# Designing a helical minibinder for YceD

How does a small protein grip a surface where exposed hydrophobic side chains lie among charged ones? Covering the former can pay, but stripping water from the latter is costly unless they find new partners. This is the problem posed by the large ribosomal RNA subunit accumulation protein YceD from Hydrocarboniphaga.

Target sequence: MSIPQYIKASQSLARGEQYVGDVDPQQLSRVAPDLAGPSPALHVSLGLVRDRVGNWLRGQVQGSLSLTCIRCEQVFAWPLNLDVDLRLVRSDAEAQEVLQDADPYQVEDDRLPLVEVVEDEVLLALPMLPRCQACEQAAADAPEPEPVPAVKADRPNPFAQLMKNESNVLLGQEKPRRK

Starting binder, 75 residues with three helices: QPSLKERFRQLLEDAMEELRQFRRESSAEEFRQYVRDFIQFFRQFLPRFGRDAEDRLYLYRLFRYWLRRFRRSFQ

Modelled complex:
């Protein structure tokens, strides 16, 4: 049993529909390259909820991913239990209004891409340095250098430079005024 | 003078433009890894921003919002 790729948000809210089914992680193109091969299906439950505050997409993504440990290179099951709690918004301006209280998701053209939502949540949760339980325990018990994430050696990461340029300002609570 | 939140929003917008340029210049696998590297740098750097946990939660939500919007821009 799978969930639909897309739904019409207004129709789903009016009908109070729930979407329960399995998602094959190999179908998630931005996740699949991180997998050590076939993984068990993820169990997904998603529903649209209307309340006095607004419209929400709520549910859970549960299961595990087969990942390769960065230390010992053994395949292990990485557990995944994610809550989905997204405030549906119609614009960037509305998103900005709710950021203090909610995690916004913009609905475009009344279309809500459920599988892409699952993919986004999994992508954001993925460990950059996956370690099996044994290697995670060994790292906690002994000092050792952290592995460096793979980067393209002949192309500097411009995000690192952007973050470096802003770090003193963003760390500071006040910026001295200049003429 | 821009607030912390506005400066971070501008940083994310600048980063999204760099992602768009890199997408045009790279293979799909190079781009995927670049996005993963960006997520890692943000997650490592975020605890140093703002004055408190409420600021950091706001910035994390803003980061998540823009990342999801960025993905949809590339189909």
């Amino acid at each position: 049993m799978s969930i639909p790729q897309y739904i019409k948000a207004s129709q789903s809210l009016a009908r109070g529909e729930q979407y329960v089914g399995d998602v094959d992680p190999q179908q998630l193109s931005r996740v699949a390259p991180d997998l050590a091969g076939p993984s068990p299906a993820l169990h997904v439950s998603l529903g649209l909820v209307r309340d006095r505050v607004g419209n929400w997409l709520r549910g859970q993504v549960q299961g595990s991913l087969s990942l390769t440990c960065i230390r010992c290179e053994q395949v292990f099951a990485w557990p995944l239990n994610l809550d989905v709690d997204l405030r549906l918004v119609r614009s960037d301006a509305e998103a900005q209004e709710v950021l203090q209280d909610a995690d916004p998701y913009q609905v475009e053209d009344d279309r809500l891409p459920l599988v892409e939502v699952v993919e986004d949540e999994v992508l954001l949760a993925l460990p950059m340095l996956p370690r099996c339980q044994a290697c995670e325990q060994a790292a906690a018990d002994a000092p050792e250098p952290e592995p460096v994430p793979a980067v393209k050696a002949d192309r500097p990461n411009p995000f690192a430079q952007l973050m470096k340029n802003e770090s003193n300002v963003l760390l500071g609570q006040e910026k001295p005024r200049r003429k | 003078q821009p607030s912390l939140k506005e400066r971070f929003r501008q940083l994310l917008e600048d980063a999204m433009e760099e992602l768009r340029q890199f997408r045009r210049e790279s293979s799909a696998e190079e781009f995927r890894q670049y996005v993963r590297d960006f997520i890692q740098f943000f997650r490592q750097f975020l605890p140093r921003f703002g004055r408190d946990a409420e600021d950091r939660l706001y910035l994390y939500r803003l980061f998540r919002y823009w990342l999801r919007r960025f993905r949809r821009s590339f189909q």

All structures and binding changes here are a computational model's predictions, and none was observed experimentally. Each mutant is made from the running best and compared with it. Mutations always refer to the binder.

## The edges of the interface

What is the call on E18D, E30Q and R72H: keep, cut or indifferent? Indifferent; predicted binding is flat, and the starting design remains the running best. In helix 1, the shorter D18 loses touch with target P158. In helix 2, neutral Q30 gives up a salt bridge to target K152. Near the end of helix 3, R72 lay against target Y105 and Q106 and hydrogen-bonded to the Q106 backbone, whereas H72 only grazes the surface. These contacts appear dispensable here.

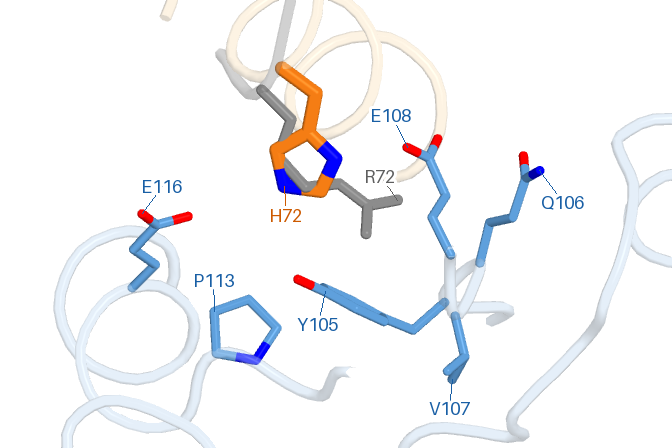
R72H near target Y105, Q106 and E116, with the old side chain gray, the new one orange and target residues blue. Throughout, dashed lines are the polar contacts of just the one model drawn; the text goes by what most predictions agree on, which may be fewer bonds.

What is the predicted binding consequence of E18L with Q40N? Improvement. Position 18 trades a glutamate beside target P158 for a leucine against target F159, a natural hydrophobic pairing. In helix 2, N40 keeps the contact with target M128 but drops P149. Binder F22 also shifts onto P158 and F159, while binder D37 replaces E25 as the partner of target R155. Better coverage of F159 may help, although neither mutation is tested alone. Both enter the running best.

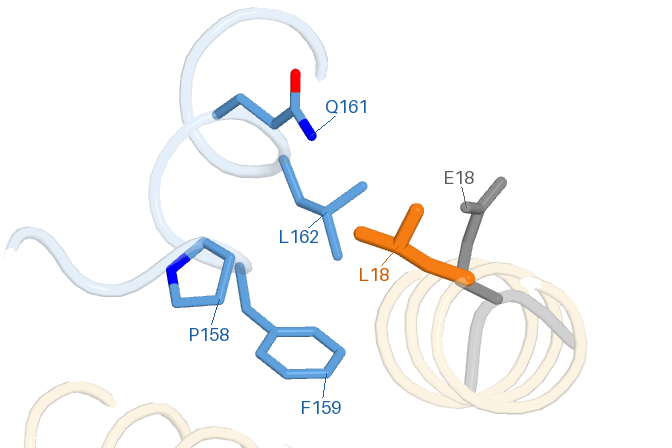
E18L beside target P158, F159 and L162.

## Helix 3 and the target's acidic surface

Would ordering Q33N with R64Q give us a better binder? No, it is predicted to be much worse. Position 33 in helix 2 only brushes target R155 in either form. In helix 3, R64 forms salt bridges with target D103 and E121 while resting against L124. Q64 retains the L124 contact and a hydrogen bond to D103, but cannot balance the acidic charge, which is the likelier cause of the loss.

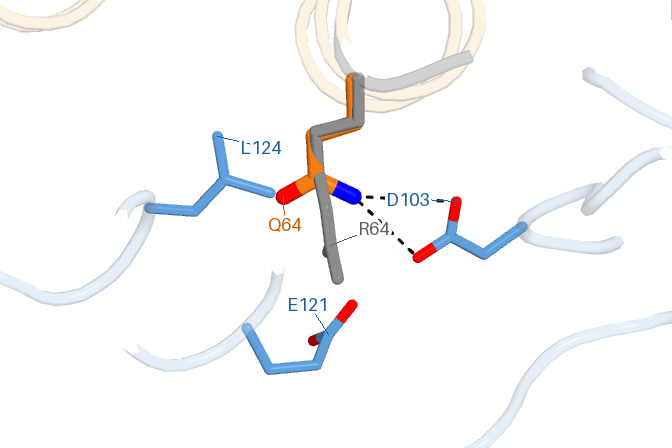
R64Q among target D103, E121 and L124.

Might the mutant with N40D, R61S and L62F be expected to bind more poorly? Yes, far more poorly, and the model cannot place it reliably. In the running best, binder N40 touches target M128, binder R61 hydrogen-bonds to the target backbone at L99, Q100 and A102, and binder L62 meets target L99. Serine may be too short and phenylalanine too bulky, but without a trustworthy structure the cause stays open.

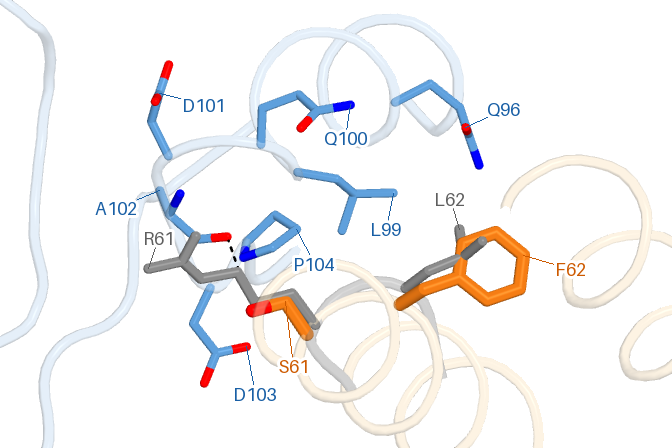
R61S and L62F beside target L99, Q100, A102 and D103.

Do A53E, W66E and R69M cost us anything in binding? No, they bring a predicted gain, and all three join the running best. Within helix 3, position 53 has no lasting target contact before or after. E66 replaces a tryptophan against target D92, bringing like charges together. M69 stays against target Q106 but gives up arginine's hydrogen bond to it and its salt bridges to target D92 and E108. These contacts do not explain the improvement.

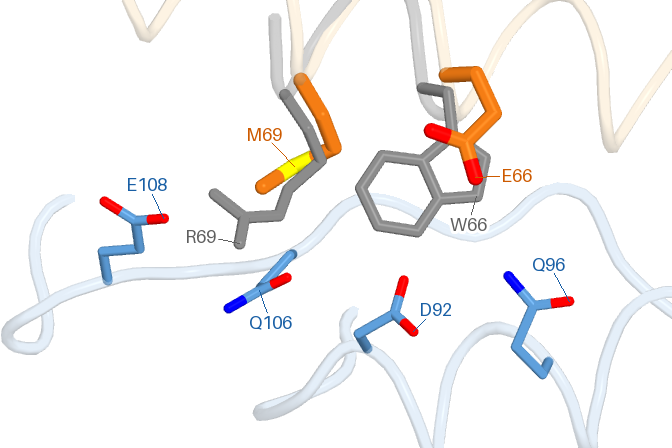
R69M and W66E near target D92, Q106 and E108.

## Helix 1 and its partners

Should we keep, cut or be indifferent to R7H with D14Y? Be indifferent; computed binding hardly moves, so the running best stands. In helix 1, R7 only skims target E166, whereas H7 rests against target V169. Position 14 touches target L162 as either aspartate or tyrosine. Rings suit such hydrophobic neighbors in principle, but this pair brings no net benefit.

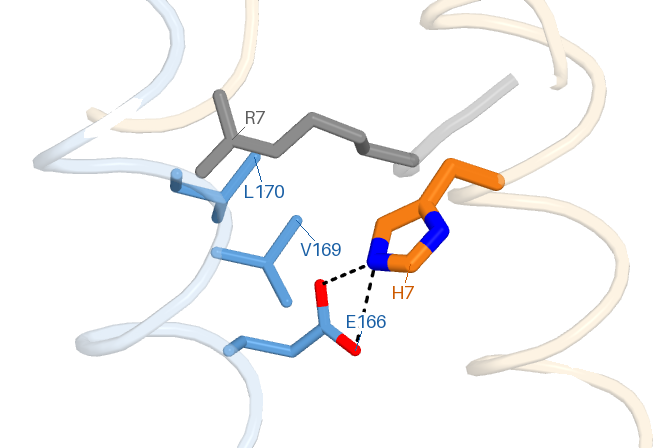
R7H near target E166, V169 and L170.

Which word describes the predicted effect of K5I with L67P? Collapse: the mutant fares far worse and has no dependable bound arrangement. Binder K5 had only a glancing contact with target Q100, while binder L67 sat against target L124. Proline lacks the backbone NH that a helix needs, so disruption of helix 3 is the likelier explanation, though K5I cannot be cleared.

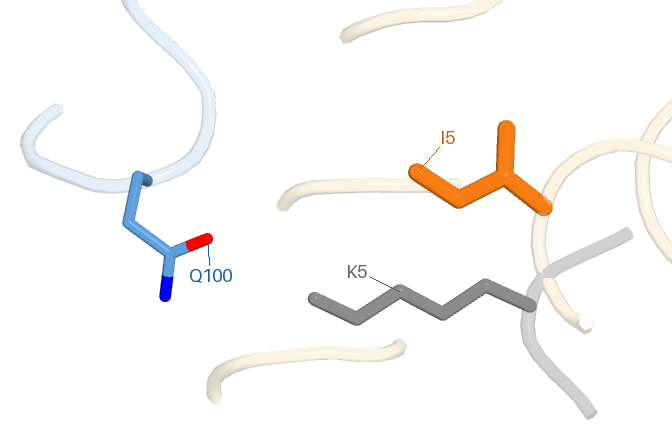
K5I near target Q100, with the mutant laid onto the earlier design's pose.

Would L18K with M69E get us a better binder? No, an equivalent one is predicted, and neither mutation is carried forward. K18 still reaches target F159, plausibly through its hydrocarbon stem, but loses leucine's contact with target L162. E69 stays against target Q106 while approaching the like charge of target E108. Both positions seem able to accept a long, charged side chain.

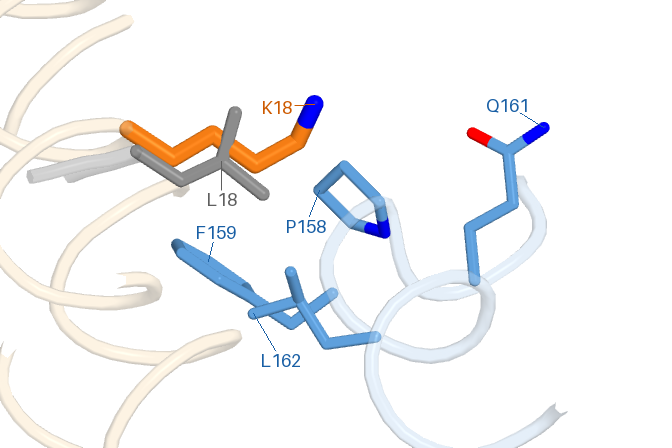
L18K beside target F159 and L162.

## Around target L99, D103 and L124

Might Q10R, N40Q and R64K together weaken binding? No; the modelled binding is similar, and the running best is unchanged. Position 10 in helix 1 makes no stable target contact either way, and Q40 touches target M128 as N40 did. K64 loses the salt bridge to target E121 but preserves the one to D103, along with the L124 contact. Set beside the glutamine mutant, this suggests that positive charge matters more at position 64 than arginine's exact shape.

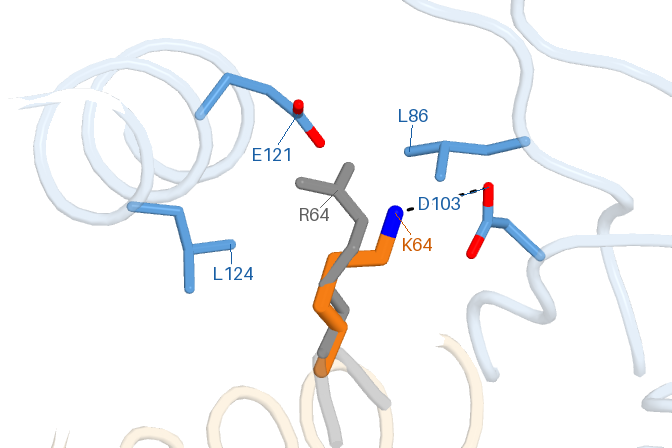
R64K among target D103, E121 and L124.

Is there a binding cost to V35E with R61N? None is predicted, but with no gain either, the running best stays. In helix 2, position 35 swaps a faint contact with target L123 for one with target R30. R61 hydrogen-bonds to the target backbone at L99 and Q100; N61 does so at L99 and A102 and still lies against L99, A102 and D103. Backbone groups can pair with a neutral amide, so charge looks optional here.

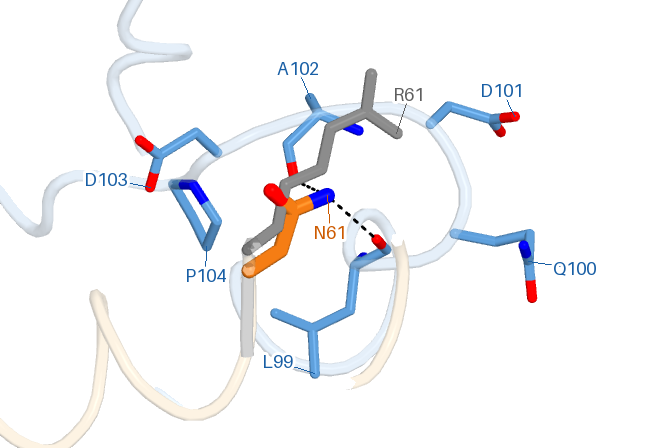
R61N along the target segment from L99 to D103.

What is the verdict on L18Y with R61Q: keep, cut or indifferent? Cut; predicted binding worsens. Y18 keeps target F159 but loses L162. Q61 hydrogen-bonds to the target backbone at L99 and A102, yet no longer nestles against L99. Lysine at 18 also lost L162 without a net penalty, so that contact alone is a weak explanation. The tyrosine's bulk may matter, but the two mutations cannot be separated.

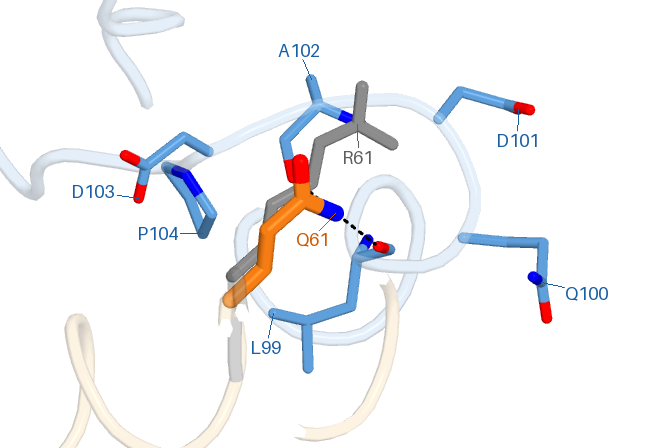
R61Q beside target L99, A102 and D103.

What do R61N and L67Y do to predicted binding? Improve it, and this mutant becomes the running best. N61 again hydrogen-bonds to the target backbone at L99 and A102. Further along helix 3, Y67 replaces leucine against target L124, offering a broader surface that may cover it better. Since R61N was neutral alongside V35E, the tyrosine is a plausible contributor, though it is never tested alone.

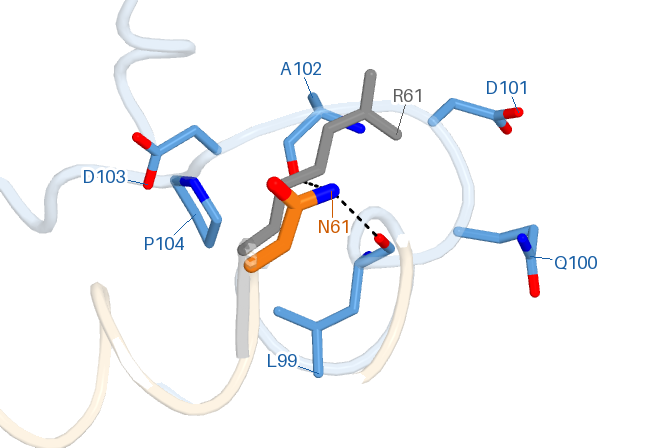
R61N beside target L99, Q100, A102 and D103.

Would ordering R32E with R64W improve on what we now have? No, the model expects a far poorer binder. In helix 2, E32 leaves target P33 and only grazes target R30. W64 touches target D103, D120, E121 and L124 and hydrogen-bonds to D103, but arginine's salt bridges are gone. Binder F63 and Y67 also lose L124. A large neutral ring probably covers the acids without compensating them and crowds its neighbors, though R32E may share the blame.

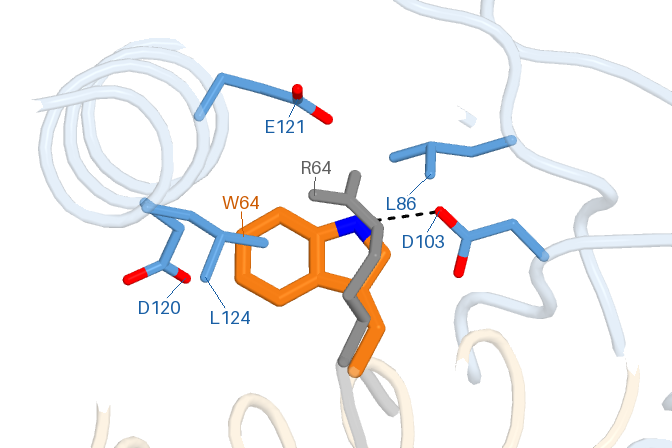
R64W among target D103, D120, E121 and L124.

## Backbone contacts and the flanking residues

Should we expect poorer binding from V35Q with R43K? No; it is predicted to be similar, leaving the running best in place. In helix 2, Q35 gains only a fleeting contact with target R30. R43 hydrogen-bonds to the target backbone at L126, and K43 reaches that of L124 and A125 as well. Either basic side chain appears to serve these carbonyl oxygens, with no evident reward for the extra bonds.

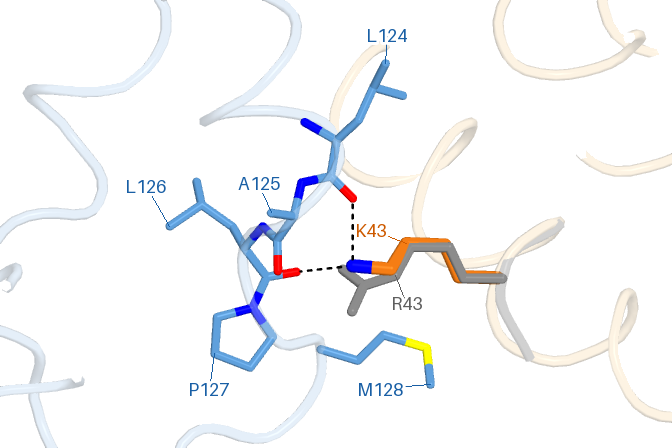
R43K beside target L124, A125 and L126.

Do F38Y and N61Q cost us any binding? No; computed binding holds, and the running best is retained. In helix 2, Y38 keeps an aromatic ring against target F159. Q61 preserves the hydrogen bonds to the target backbone at L99 and A102, although it fits less closely against L99. Glutamine is tolerated here, which casts more suspicion on L18Y in the earlier decline, albeit in a different background.

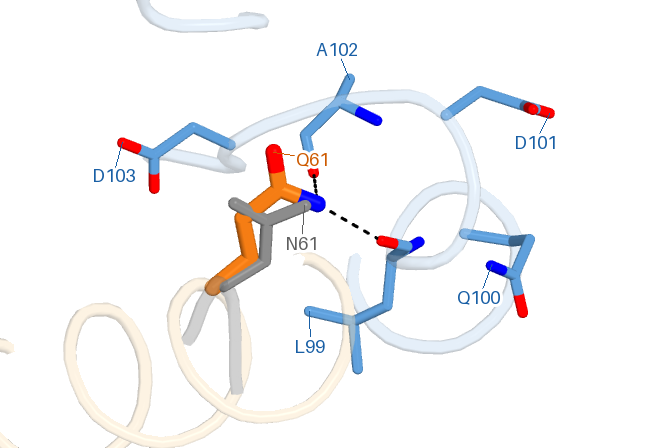
N61Q beside target L99, A102 and D103.

How should we call R7H, N61L and R71P: keep, cut or indifferent? Cut; predicted binding falls sharply, and the mutant's position on the target is uncertain. Binder R7 had touched target L170, and R7H was tolerated before. L61 cannot make asparagine's side-chain hydrogen bonds. P71 removes an arginine that formed salt bridges with target E116 and D120, and may distort helix 3. Either of these last two could be responsible.

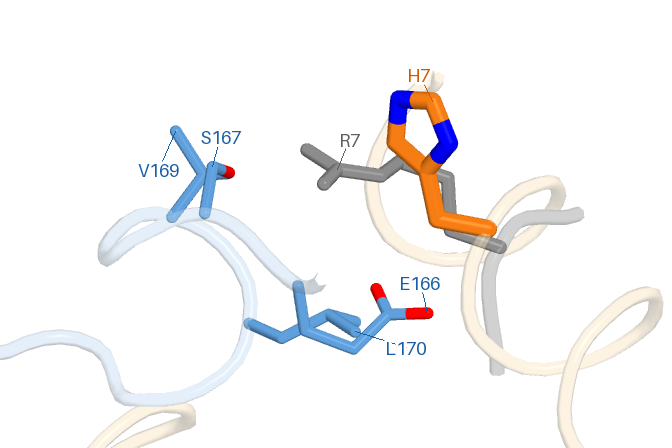
R7H near target V169 and L170, with the mutant laid onto the earlier design's pose.

## The whole interface

The best design overall carries E18L, Q40N, A53E, R61N, W66E, L67Y and R69M. It is predicted to bind far better than the start, and its interface is modelled with confidence.

Final binder: QPSLKERFRQLLEDAMELLRQFRRESSAEEFRQYVRDFINFFRQFLPRFGRDEEDRLYLYNLFRYEYRMFRRSFQ

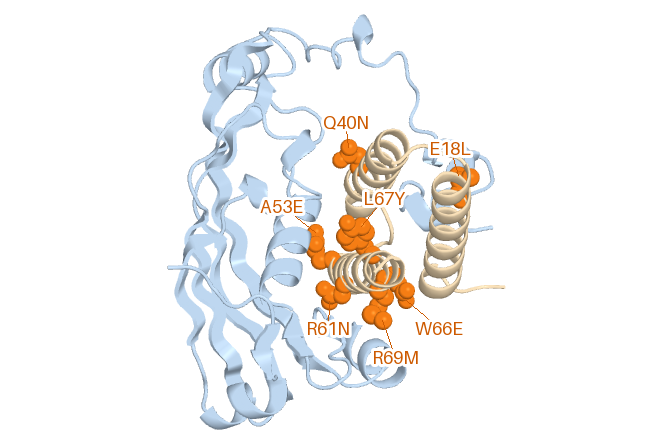
The final complex, with the target pale blue, the binder pale orange and side chains that differ from the start as orange spheres.

The predictions favor hydrophobic cover for two parts of the target. Binder L11, A15, L18, L19, F22, F38 and F41 gather around target F159, L162 and M163, while binder I39, F63 and Y67 surround target L124.

On the acidic surface, they favor arginine or lysine at binder position 64, facing target D103 and E121. Binder R68 and R71 add salt bridges to target D103, E116 and D120, though their individual worth is untested. For the target backbone, they favor hydrogen-bonding side chains: asparagine, glutamine or arginine at binder position 61, and arginine or lysine at 43.

The predictions argue against neutral replacements at 64 and proline in helix 3, and more tentatively against tyrosine at 18 and serine or leucine at 61. Each of those warnings comes from a mutant with several changes, so each remains an inference.